The binder covers a mixed surface on a bacterial pyridoxamine 5'-phosphate oxidase N-terminal domain-containing protein: a patch of strands, the positively charged start of a helix, and a loop rich in polar and aromatic side chains.

Target sequence: MKNICLGAEKIMIERFGKDTVIALATVEGGVPYVRSVNAYYENGAFYIITYALSNKMRQIENNPIVAISGEWFTAHGNGINLGYFKRAENKLIAEKLKNAFAEWIDNGHNDFDDENTIILCVKLTDGLLLSHGNRYEF

Starting minibinder, 90 residues: MLSLKERIRKAIKKFTKKEILILLLVFNPGQAEPGRPKEELTDLLVEVVDDQFGHKDYSEKEWEKFLKKEVEKALNNKNFRKFAKKYIKL

This is the structural model for those sequences.
């Protein structure tokens, strides 16, 4: 995979380095499934707070290859279950997610005492970003 | 026996449009579009609930009870209410 160039990374941060909605596609038994998720982009990856027992996480466990669609953006990636939101290894990213999702993270949906509240990392493998007549591939 | 999605749908059909929007704001905050018809929001919420909670294998009545409890929990949460005012009138 090509490294994301500085010009594209600046645009990725501007568009997706905040609370943003993306489409996340997963595969199970040769059948694609898709749903929208709130995500935060940083350094070649999208991060999502989700539930370990959800359909998406079961599907990713069996086949980590995923696809993403966002604002003039499409990509492939590998879904990585980073585990419980509060585990020590997640401290830095969990703080960034708390900041990015501050408007709703404490809205009563997420139970941060539940070990099934996990962080999903989608590490991008290749993608296409379009911006103001420019085409960025990586 | 009804499929899991059919049981979820039957439970959600008993909810008001406002309650469905509340649940979307809770479970998938980027998807709560107040201008859409109730039927479209119902379809969307069925998919969201199935993806997130499909492991629970609840009956229609258990889904109704669970989702009503989630609506009540959201309405009693001041952070949720502050967030939701951007999208719907509470």
């Amino acid at each position: 995979m090509k490294n994301i160039c500085l010009g594209a990374e600046k645009i990725m941060i501007e568009r997706f380095g905040k609370d943003t909605v993306i489409a996340l596609a997963t595969v199970e038994g040769g059948v694609p499934y898709v749903r929208s998720v709130n995500a935060y982009y940083e350094n070649g990856a999208f991060y999502i707070i989700t539930y370990a027992l959800s359909n998406k996480m079961r599907q990713i466990e069996n086949n980590p290859i995923v696809a993403i669609s966002g604002e003039w953006f499409t990509a492939h990636g590998n879904g990585i279950n980073l585990g419980y939101f509060k585990r020590a290894e997640n401290k830095l990213i969990a703080e960034k997610l708390k900041n990015a999702f501050a408007e709703w993270i404490d809205n009563g949906h997420n139970d941060f005492d539940d070990e099934n509240t996990i962080i999903l990392c989608v590490k991008l493998t290749d993608g296409l970003l379009l911006s103001h007549g420019n085409r960025y591939e990586f | 026996m009804l499929s899991l999605k059919e049981r979820i749908r039957k439970a959600i059909k008993k909810f008001t449009k406002k309650e469905i929007l509340i649940l979307l704001l809770v479970f998938n905050p980027g998807q709560a579009e107040p201008g859409r018809p109730k039927e479209e929001l119902t379809d969307l919420l069925v998919e969201v609930v199935d993806d997130q909670f499909g492991h629970k294998d609840y009956s229609e009545k258990e889904w109704e009870k669970f989702l009503k409890k989630e609506v009540e929990k959201a309405l009693n949460n001041k952070n949720f209410r502050k967030f939701a005012k951007k999208y719907i009138k509470l």

Every structure and outcome here comes from a prediction model, so the effects on binding are plausible estimates rather than measurements.

At the start, the binder's loop after helix 2 lies against target Ser36 and Asn38, while helix 3 meets target Arg35, Asn55 and Lys56. Helices 2 and 5 contact the target loop from Glu103 to His109. Each step mutates the parent, meaning the best binder so far, and is judged against it.

## Step 1

The mutations p.Gln52Asn and p.His55Tyr alter helix 3, where Gln52 hydrogen-bonds to target His109 and His55 rests against target Tyr51 and Leu53. The variant is superior by the score and becomes the parent. Asn52 now bonds to target Lys56, Tyr55 keeps the histidine's partners, and the binder's Val26 backbone gains a bond to target His109. Either the rearranged bonds or the larger ring could be responsible.

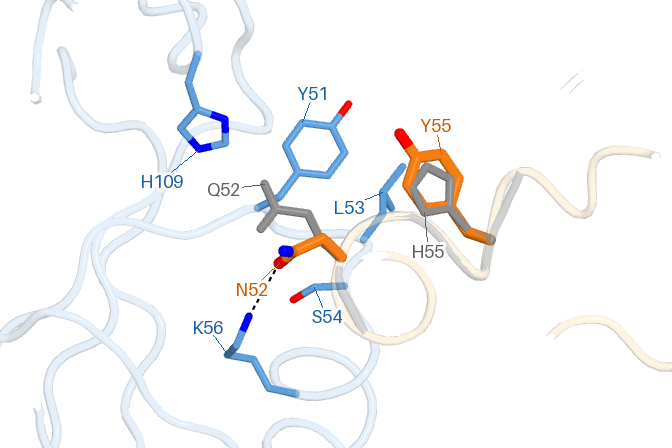
Mutations p.His55Tyr and p.Gln52Asn, with old side chains gray, new ones orange, and target Tyr51, Leu53, Lys56 and His109 blue. Throughout, dashed lines are the polar contacts of just the one model drawn; the text goes by what most predictions agree on, which may be fewer bonds.

## Step 2

Next come p.Phe27Met, p.Asp51Leu and p.Asn52Met. Phe27 grazes target His109, Asp51 forms salt bridges with target Arg35 and Lys56, and Asn52 bonds to that same lysine. By the score, the result is far inferior. The model cannot place this binder reliably, plausibly because hydrophobic side chains leave the target's positive patch without polar partners.

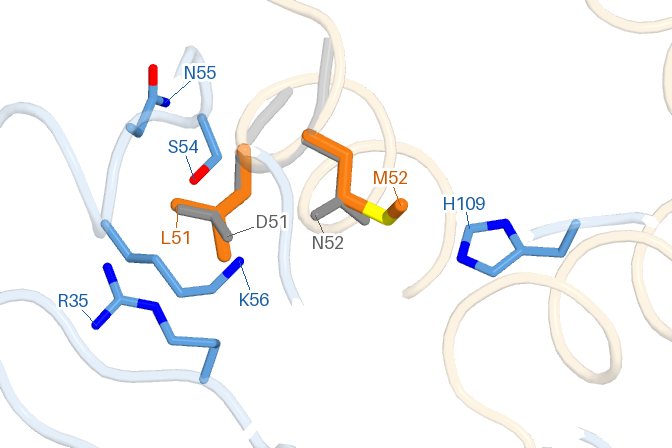
Mutations p.Asp51Leu and p.Asn52Met, overlaid on the parent's pose near target Arg35, Asn55 and Lys56.

## Step 3

This step combines p.Val26His, p.Gln31Met and p.Thr42Val. Val26 contacts target His109, Gln31 hydrogen-bonds to target Ser36, and Thr42 has no lasting target contact. Superior by the score, this design becomes the parent. His26 lies against target Gly108 and His109, Met31 meets target Ser36 without the bond, and binder Asp51 settles against target Arg35. Added packing may outweigh the lost hydrogen bonds.

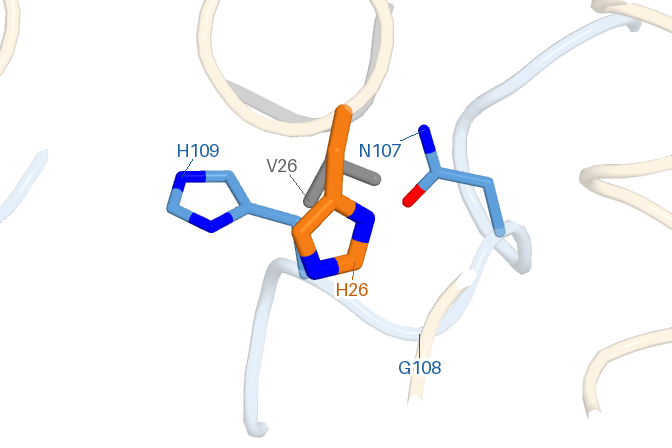
Mutation p.Val26His beside target Asn107, Gly108 and His109.

## Step 4

The mutations are p.Asn28His, p.Tyr55Phe and p.Phe83Lys. Asn28 bonds to the target's Ser36 backbone, Tyr55 leans on target Tyr51 and Leu53, and Phe83 on target Glu103 and Trp104. The variant scores as inferior. His28 adds contacts with target Val21, Val37 and Asn38, and Phe55 keeps its neighbours, but Lys83 loses the tryptophan. Giving up aromatic packing may cost more than the new contacts return.

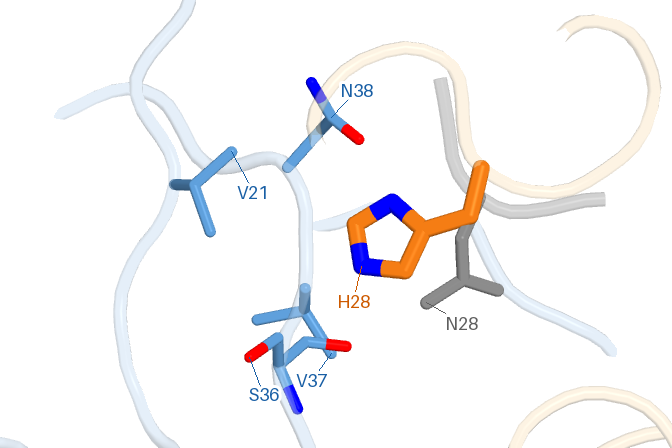
Mutation p.Asn28His with target Val21, Ser36, Val37 and Asn38.

## Step 5

Here p.Lys73Arg, p.Phe83Ala and p.Lys86Glu arrive together. Lys73 brushes target Gly108, Phe83 covers target Glu103 and Trp104, and Lys86 forms a salt bridge with that glutamate. The score rates the design far inferior. Although Arg73 bonds to the target's Gly108 backbone, Ala83 touches only the tryptophan and Glu86 puts one negative charge beside another. Repulsion and reduced packing are the likely costs.

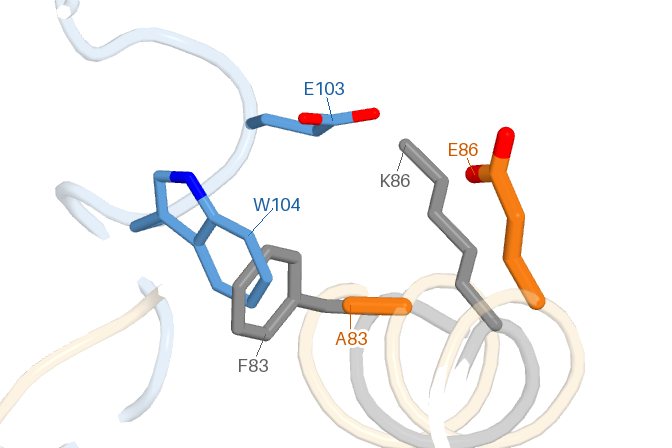
Mutations p.Phe83Ala and p.Lys86Glu near target Glu103 and Trp104.

## Step 6

Three glutamates enter through p.Asn28Glu, p.Asp50Glu and p.Lys73Glu. Asn28 and Asp50 hydrogen-bond to target Ser36 and Asn55 respectively, and Lys73 skims target Gly108. The outcome is inferior by the score. Glu28 only grazes the strand, Glu50 keeps just its backbone bond, and Glu73 loses contact. Glutamate has aspartate's charge, but may be too long for the side-chain bond at position 50.

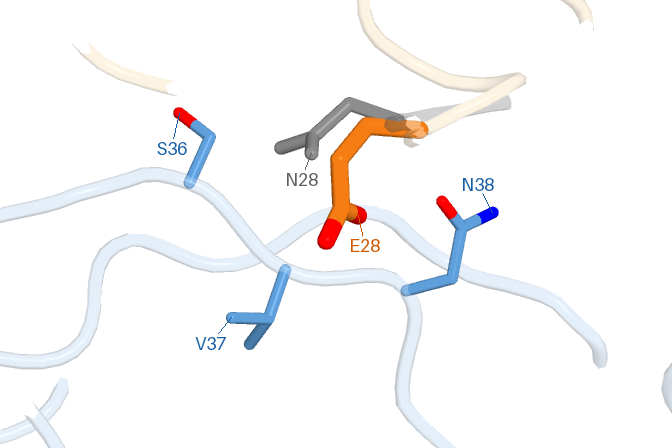
Mutation p.Asn28Glu beside target Ser36, Val37 and Asn38.

## Step 7

The pair p.Asn28Ser and p.Glu33Asp changes the loop where Asn28 bonds to target Ser36 and Glu33 has no stable target partner. The score is essentially unchanged, and the parent stays. Ser28 touches the strand only lightly and Asp33 remains unengaged, which suggests that the asparagine's hydrogen bond is dispensable.

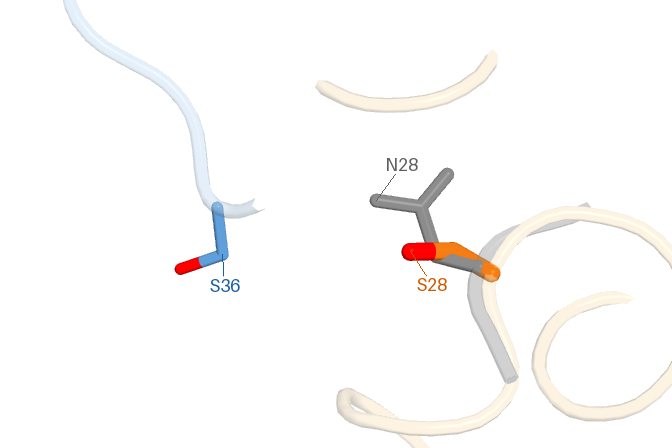
Mutation p.Asn28Ser next to target Ser36.

## Step 8

With p.His26Val, p.Asn28Ala and p.Asp50Tyr, three sites change: His26 against target Gly108 and His109, Asn28 at target Ser36, and Asp50 at target Asn55. This variant proves far inferior by the score. Val26 makes a backbone bond to target Asn107 but leaves the glycine, and positions 28 and 50 lose their side-chain bonds. Binder Asn79 also loses its bond to target Asp106, so several losses probably add up.

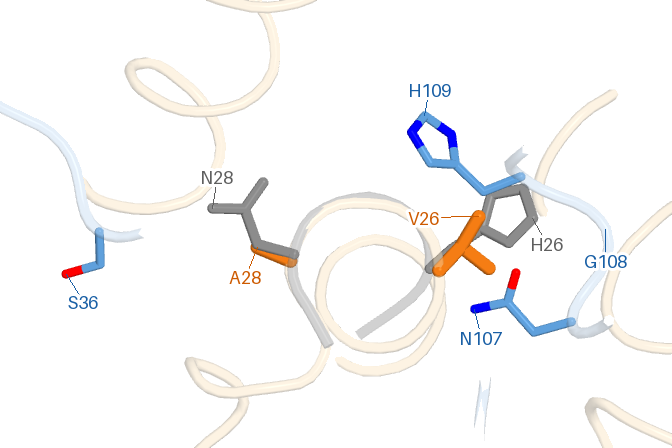
Mutations p.His26Val and p.Asn28Ala with target Ser36, Asn107, Gly108 and His109.

## Step 9

Now p.His26Val accompanies p.Phe83Tyr. Both original rings lie on the target loop, His26 at its Gly108 and His109, Phe83 at its Glu103 and Trp104. By the score, the pair is inferior. Tyr83 keeps both partners, whereas Val26 keeps only the histidine, and binder Asn79 again loses its bond to target Asp106. The contacts point toward the smaller valine, though it is not tested alone.

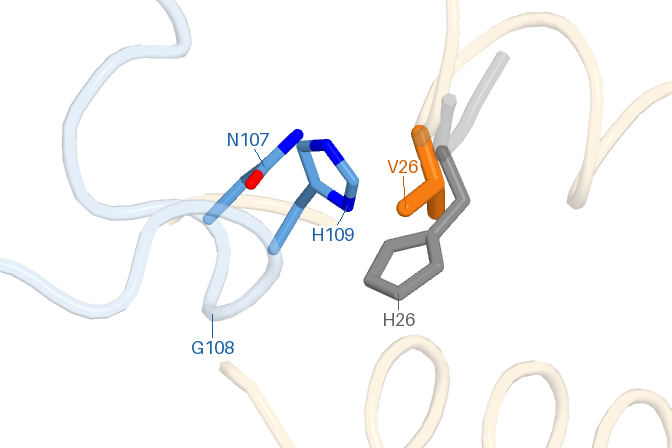
Mutation p.His26Val facing target Asn107, Gly108 and His109.

## Step 10

The mutations p.Lys73Glu and p.Asn77Leu replace a lysine that brushes target Gly108 and an asparagine that bonds to the target's Asp106 backbone while resting on its Asn107. The design scores as far inferior. Glu73 makes no lasting contact, Leu77 scarcely reaches the loop, and binder Asn79 lets go of target Asp106. Leucine resembles asparagine in size, but its side chain cannot hydrogen-bond, which probably loosens this region.

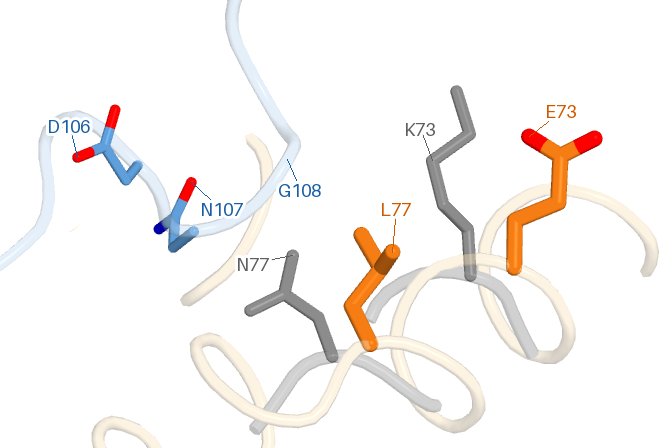
Mutations p.Asn77Leu and p.Lys73Glu near target Asp106, Asn107 and Gly108.

## Step 11

This step brings p.Glu33Leu, p.Tyr55Gly and p.Phe83Tyr. Glu33 has no regular target partner, Tyr55 covers target Tyr51 and Leu53, and Phe83 meets target Glu103 and Trp104. The result is far inferior by the score. Neither Leu33 nor Gly55 holds a contact, Tyr83 loses the tryptophan, and binder His26 slips off target Gly108. Glycine is the main suspect, since it removes a packing ring and tends to destabilize helices.

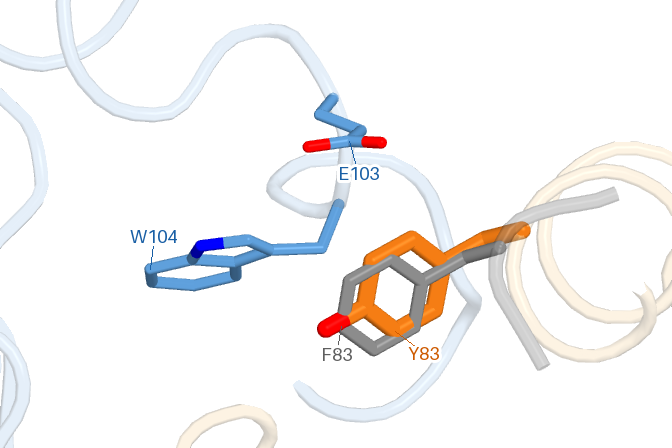
Mutation p.Phe83Tyr beside target Glu103 and Trp104.

## Step 12

Next are p.His26Thr, p.Asn52Gln and p.Asn77Lys. In the parent, His26 touches target Gly108 and His109, Asn52 bonds to target Lys56, and Asn77 to the target's Asp106 backbone. The score marks this combination as far inferior. Thr26 leaves the glycine, Gln52 switches to target His109, and Lys77 shifts to target Gly108. Neither binder position 77 nor 79 now holds target Asp106, a likely cost that echoes step 10.

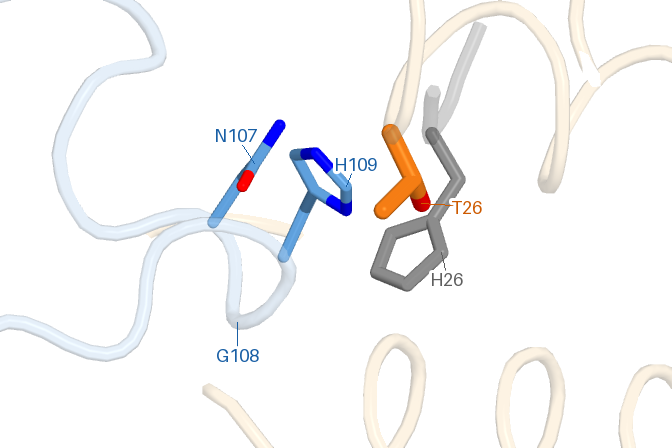
Mutation p.His26Thr with target Asn107, Gly108 and His109.

## Step 13

The mutations are p.Asp51Gly, p.Asn77Asp and p.Phe80Val. Asp51 pairs with target Arg35 and Lys56, while Asn77 and Phe80 both press against target Asn107. The variant is far inferior by the score, and no dependable bound arrangement emerges. There are thus no new contacts to interpret, but removing the aspartate's charge is a plausible cause, as in step 2.

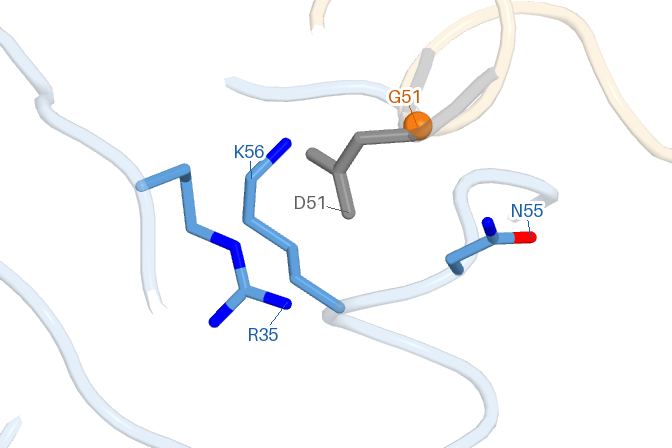
Mutation p.Asp51Gly, superimposed on the parent's pose by target Arg35, Asn55 and Lys56.

## Step 14

Two starting residues return through p.His26Val and p.Tyr55His, replacing the rings that meet target Gly108 and His109, and target Tyr51 and Leu53, respectively. By the score, the design is far inferior. Val26 trades the glycine contact for a backbone bond to target His109, His55 adds a bond to target Leu53, and binder Asp51 packs less against target Arg35. Extra hydrogen bonds apparently fail to compensate, though the contacts hardly explain so large a drop.

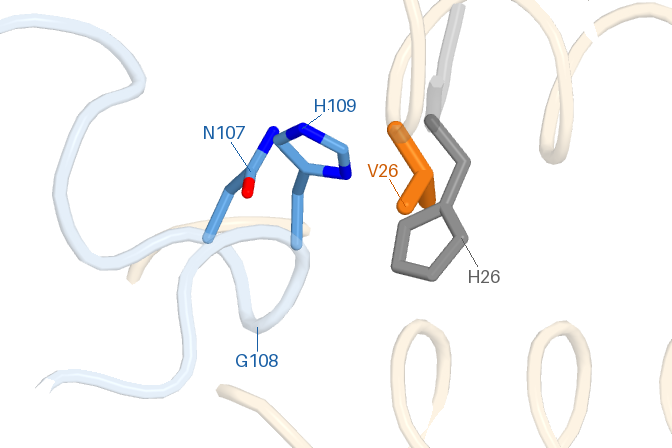
Mutation p.His26Val near target Asn107, Gly108 and His109.

## Step 15

This step joins p.Leu25Asp, p.Asn28Ser and p.Ala32Val. Leu25 grazes target Asn107, Asn28 bonds to target Ser36, and Ala32 has no persistent target contact. The variant scores as superior and becomes the parent. The new side chains touch little, but binder His26 gains packing on target Asn107 and a bond to the target's His109 backbone, while the binder's Pro29 backbone bonds to target Asn38. The benefit may be indirect, through repositioned neighbours.

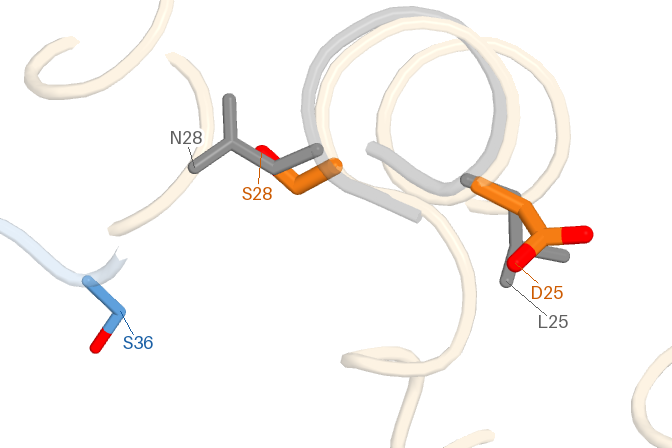
Mutations p.Asn28Ser and p.Leu25Asp, shown with target Ser36.

## Step 16

Here the mutations are p.Phe27Arg, p.Asp51Lys and p.Asn77Asp. Phe27 rests on target His109, Asp51 bridges target Arg35 and Lys56, and Asn77 bonds to the backbone of target Asp106 and Asn107. The score finds the result far inferior. The binder's placement becomes uncertain, probably in part because Lys51 would bring a positive charge into an already positive patch.

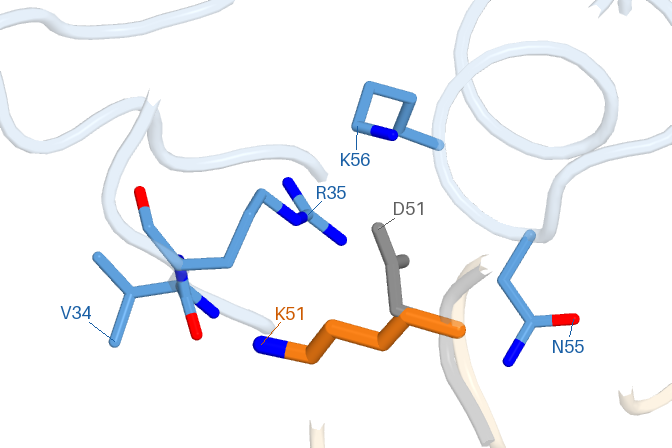
Mutation p.Asp51Lys, overlaid on the parent's pose with target Arg35, Asn55 and Lys56.

## Step 17

The pair p.Pro29Arg and p.Asp50Glu replaces a proline that contacts target Asn38 and Trp104 and an aspartate bonded to target Asn55. It is far inferior by the score. Arg29 still meets the tryptophan but loses the backbone bond to target Asn38, Glu50 lacks the side-chain bond, and binder His26 and Met31 shed contacts. Proline's rigidity may keep this whole segment in position.

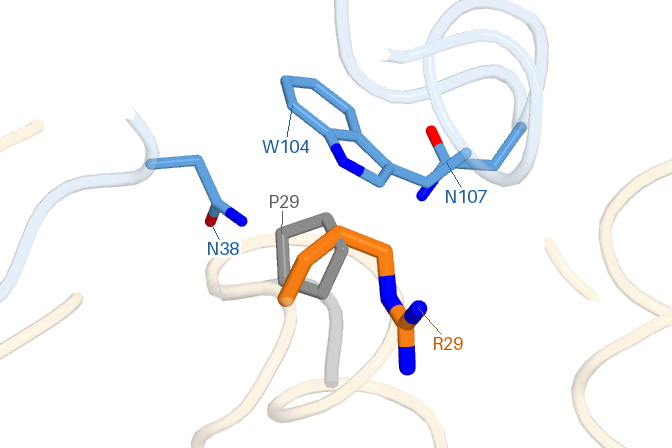
Mutation p.Pro29Arg among target Asn38, Trp104 and Asn107.

## Step 18

Now come p.Met31Lys, p.Leu44Ile and p.Asp50Leu. In this parent Met31 spreads over target Val21, Ser36, Val37 and Asn38, Leu44 has no regular target contact, and Asp50 bonds to target Asn55. The design rates far inferior by the score. Neither Lys31 nor Ile44 engages the target, Leu50 keeps only its backbone bond, and binder His26 and Asn52 lose bonds. A charged tip probably suits the valine-lined patch poorly.

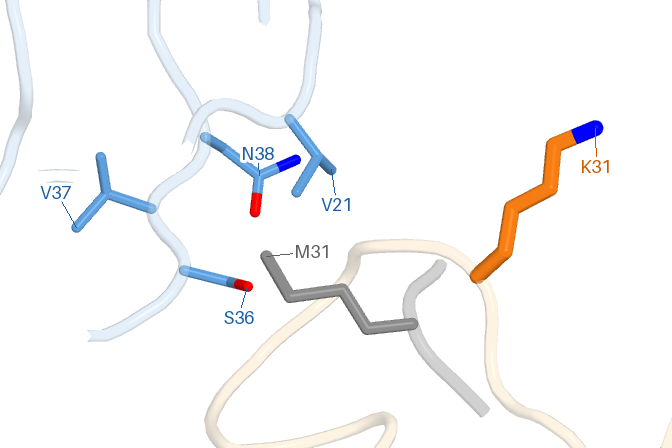
Mutation p.Met31Lys beside target Val21, Ser36, Val37 and Asn38.

## Step 19

The mutations p.His26Asn, p.Phe53Ile and p.Asn77His all face the target loop. His26 spans target Asn107 to His109, Phe53 leans on that histidine, and Asn77 bonds to the backbone of target Asp106 and Asn107. By the score, the variant is far inferior. Asn26 holds only target His109, Ile53 loses contact, and His77 packs without bonding. Losing hydrogen bonds to the loop's backbone is a likely cause.

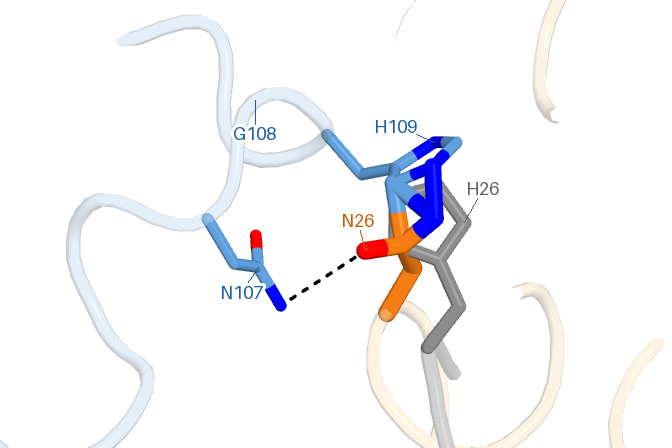
Mutation p.His26Asn with target Asn107, Gly108 and His109.

## The resulting design

The best design comes from step 15. It is far superior to the start by the score, with a confidently predicted interface. It carries p.Gln52Asn and p.His55Tyr from step 1, p.Val26His, p.Gln31Met and p.Thr42Val from step 3, and p.Leu25Asp, p.Asn28Ser and p.Ala32Val from step 15.

Final sequence: MLSLKERIRKAIKKFTKKEILILLDHFSPGMVEPGRPKEELVDLLVEVVDDNFGYKDYSEKEWEKFLKKEVEKALNNKNFRKFAKKYIKL

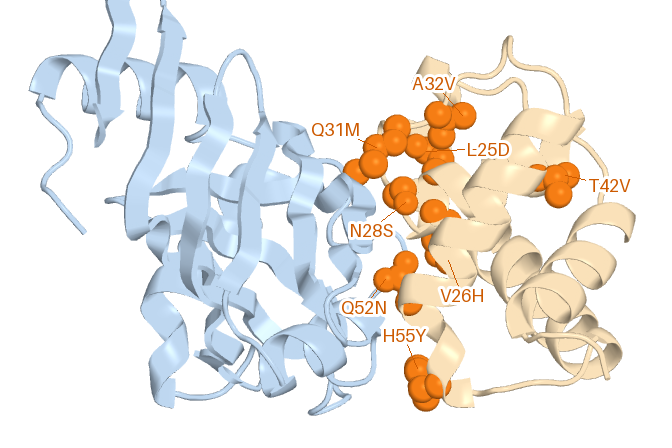
The whole final complex, with the target pale blue, the binder pale orange, and side chains that differ from the start as orange spheres.

## What this target wants

Because the mutations come in groups, preferences at single positions are inferences. At the target's Arg35, Asn55 and Lys56, the predictions favor short acidic or polar binder side chains: Asp51 for salt bridges, flanked by Asp50 and Asn52 for hydrogen bonds. Along the target loop, they favor binder His26, Asn77 and Asn79, which bond to its backbone, and Lys86 opposite target Glu103.

Packing surrounds these polar anchors. The favored binder sets aromatic rings at positions 27 and 53 against target His109, at 80 against target Asn107, at 83 against target Trp104, and at 55 against target Tyr51 and Leu53. Over the strands it has a rigid Pro29 and a nonpolar Met31, while serine suffices at position 28.

The predictions disfavor removing or reversing the charge at binder position 51, placing an acid at 86 or a lysine at 31, stripping away the packing rings, and replacing the binder's His26, Asp50 or Asn77 with side chains that cannot reproduce their contacts.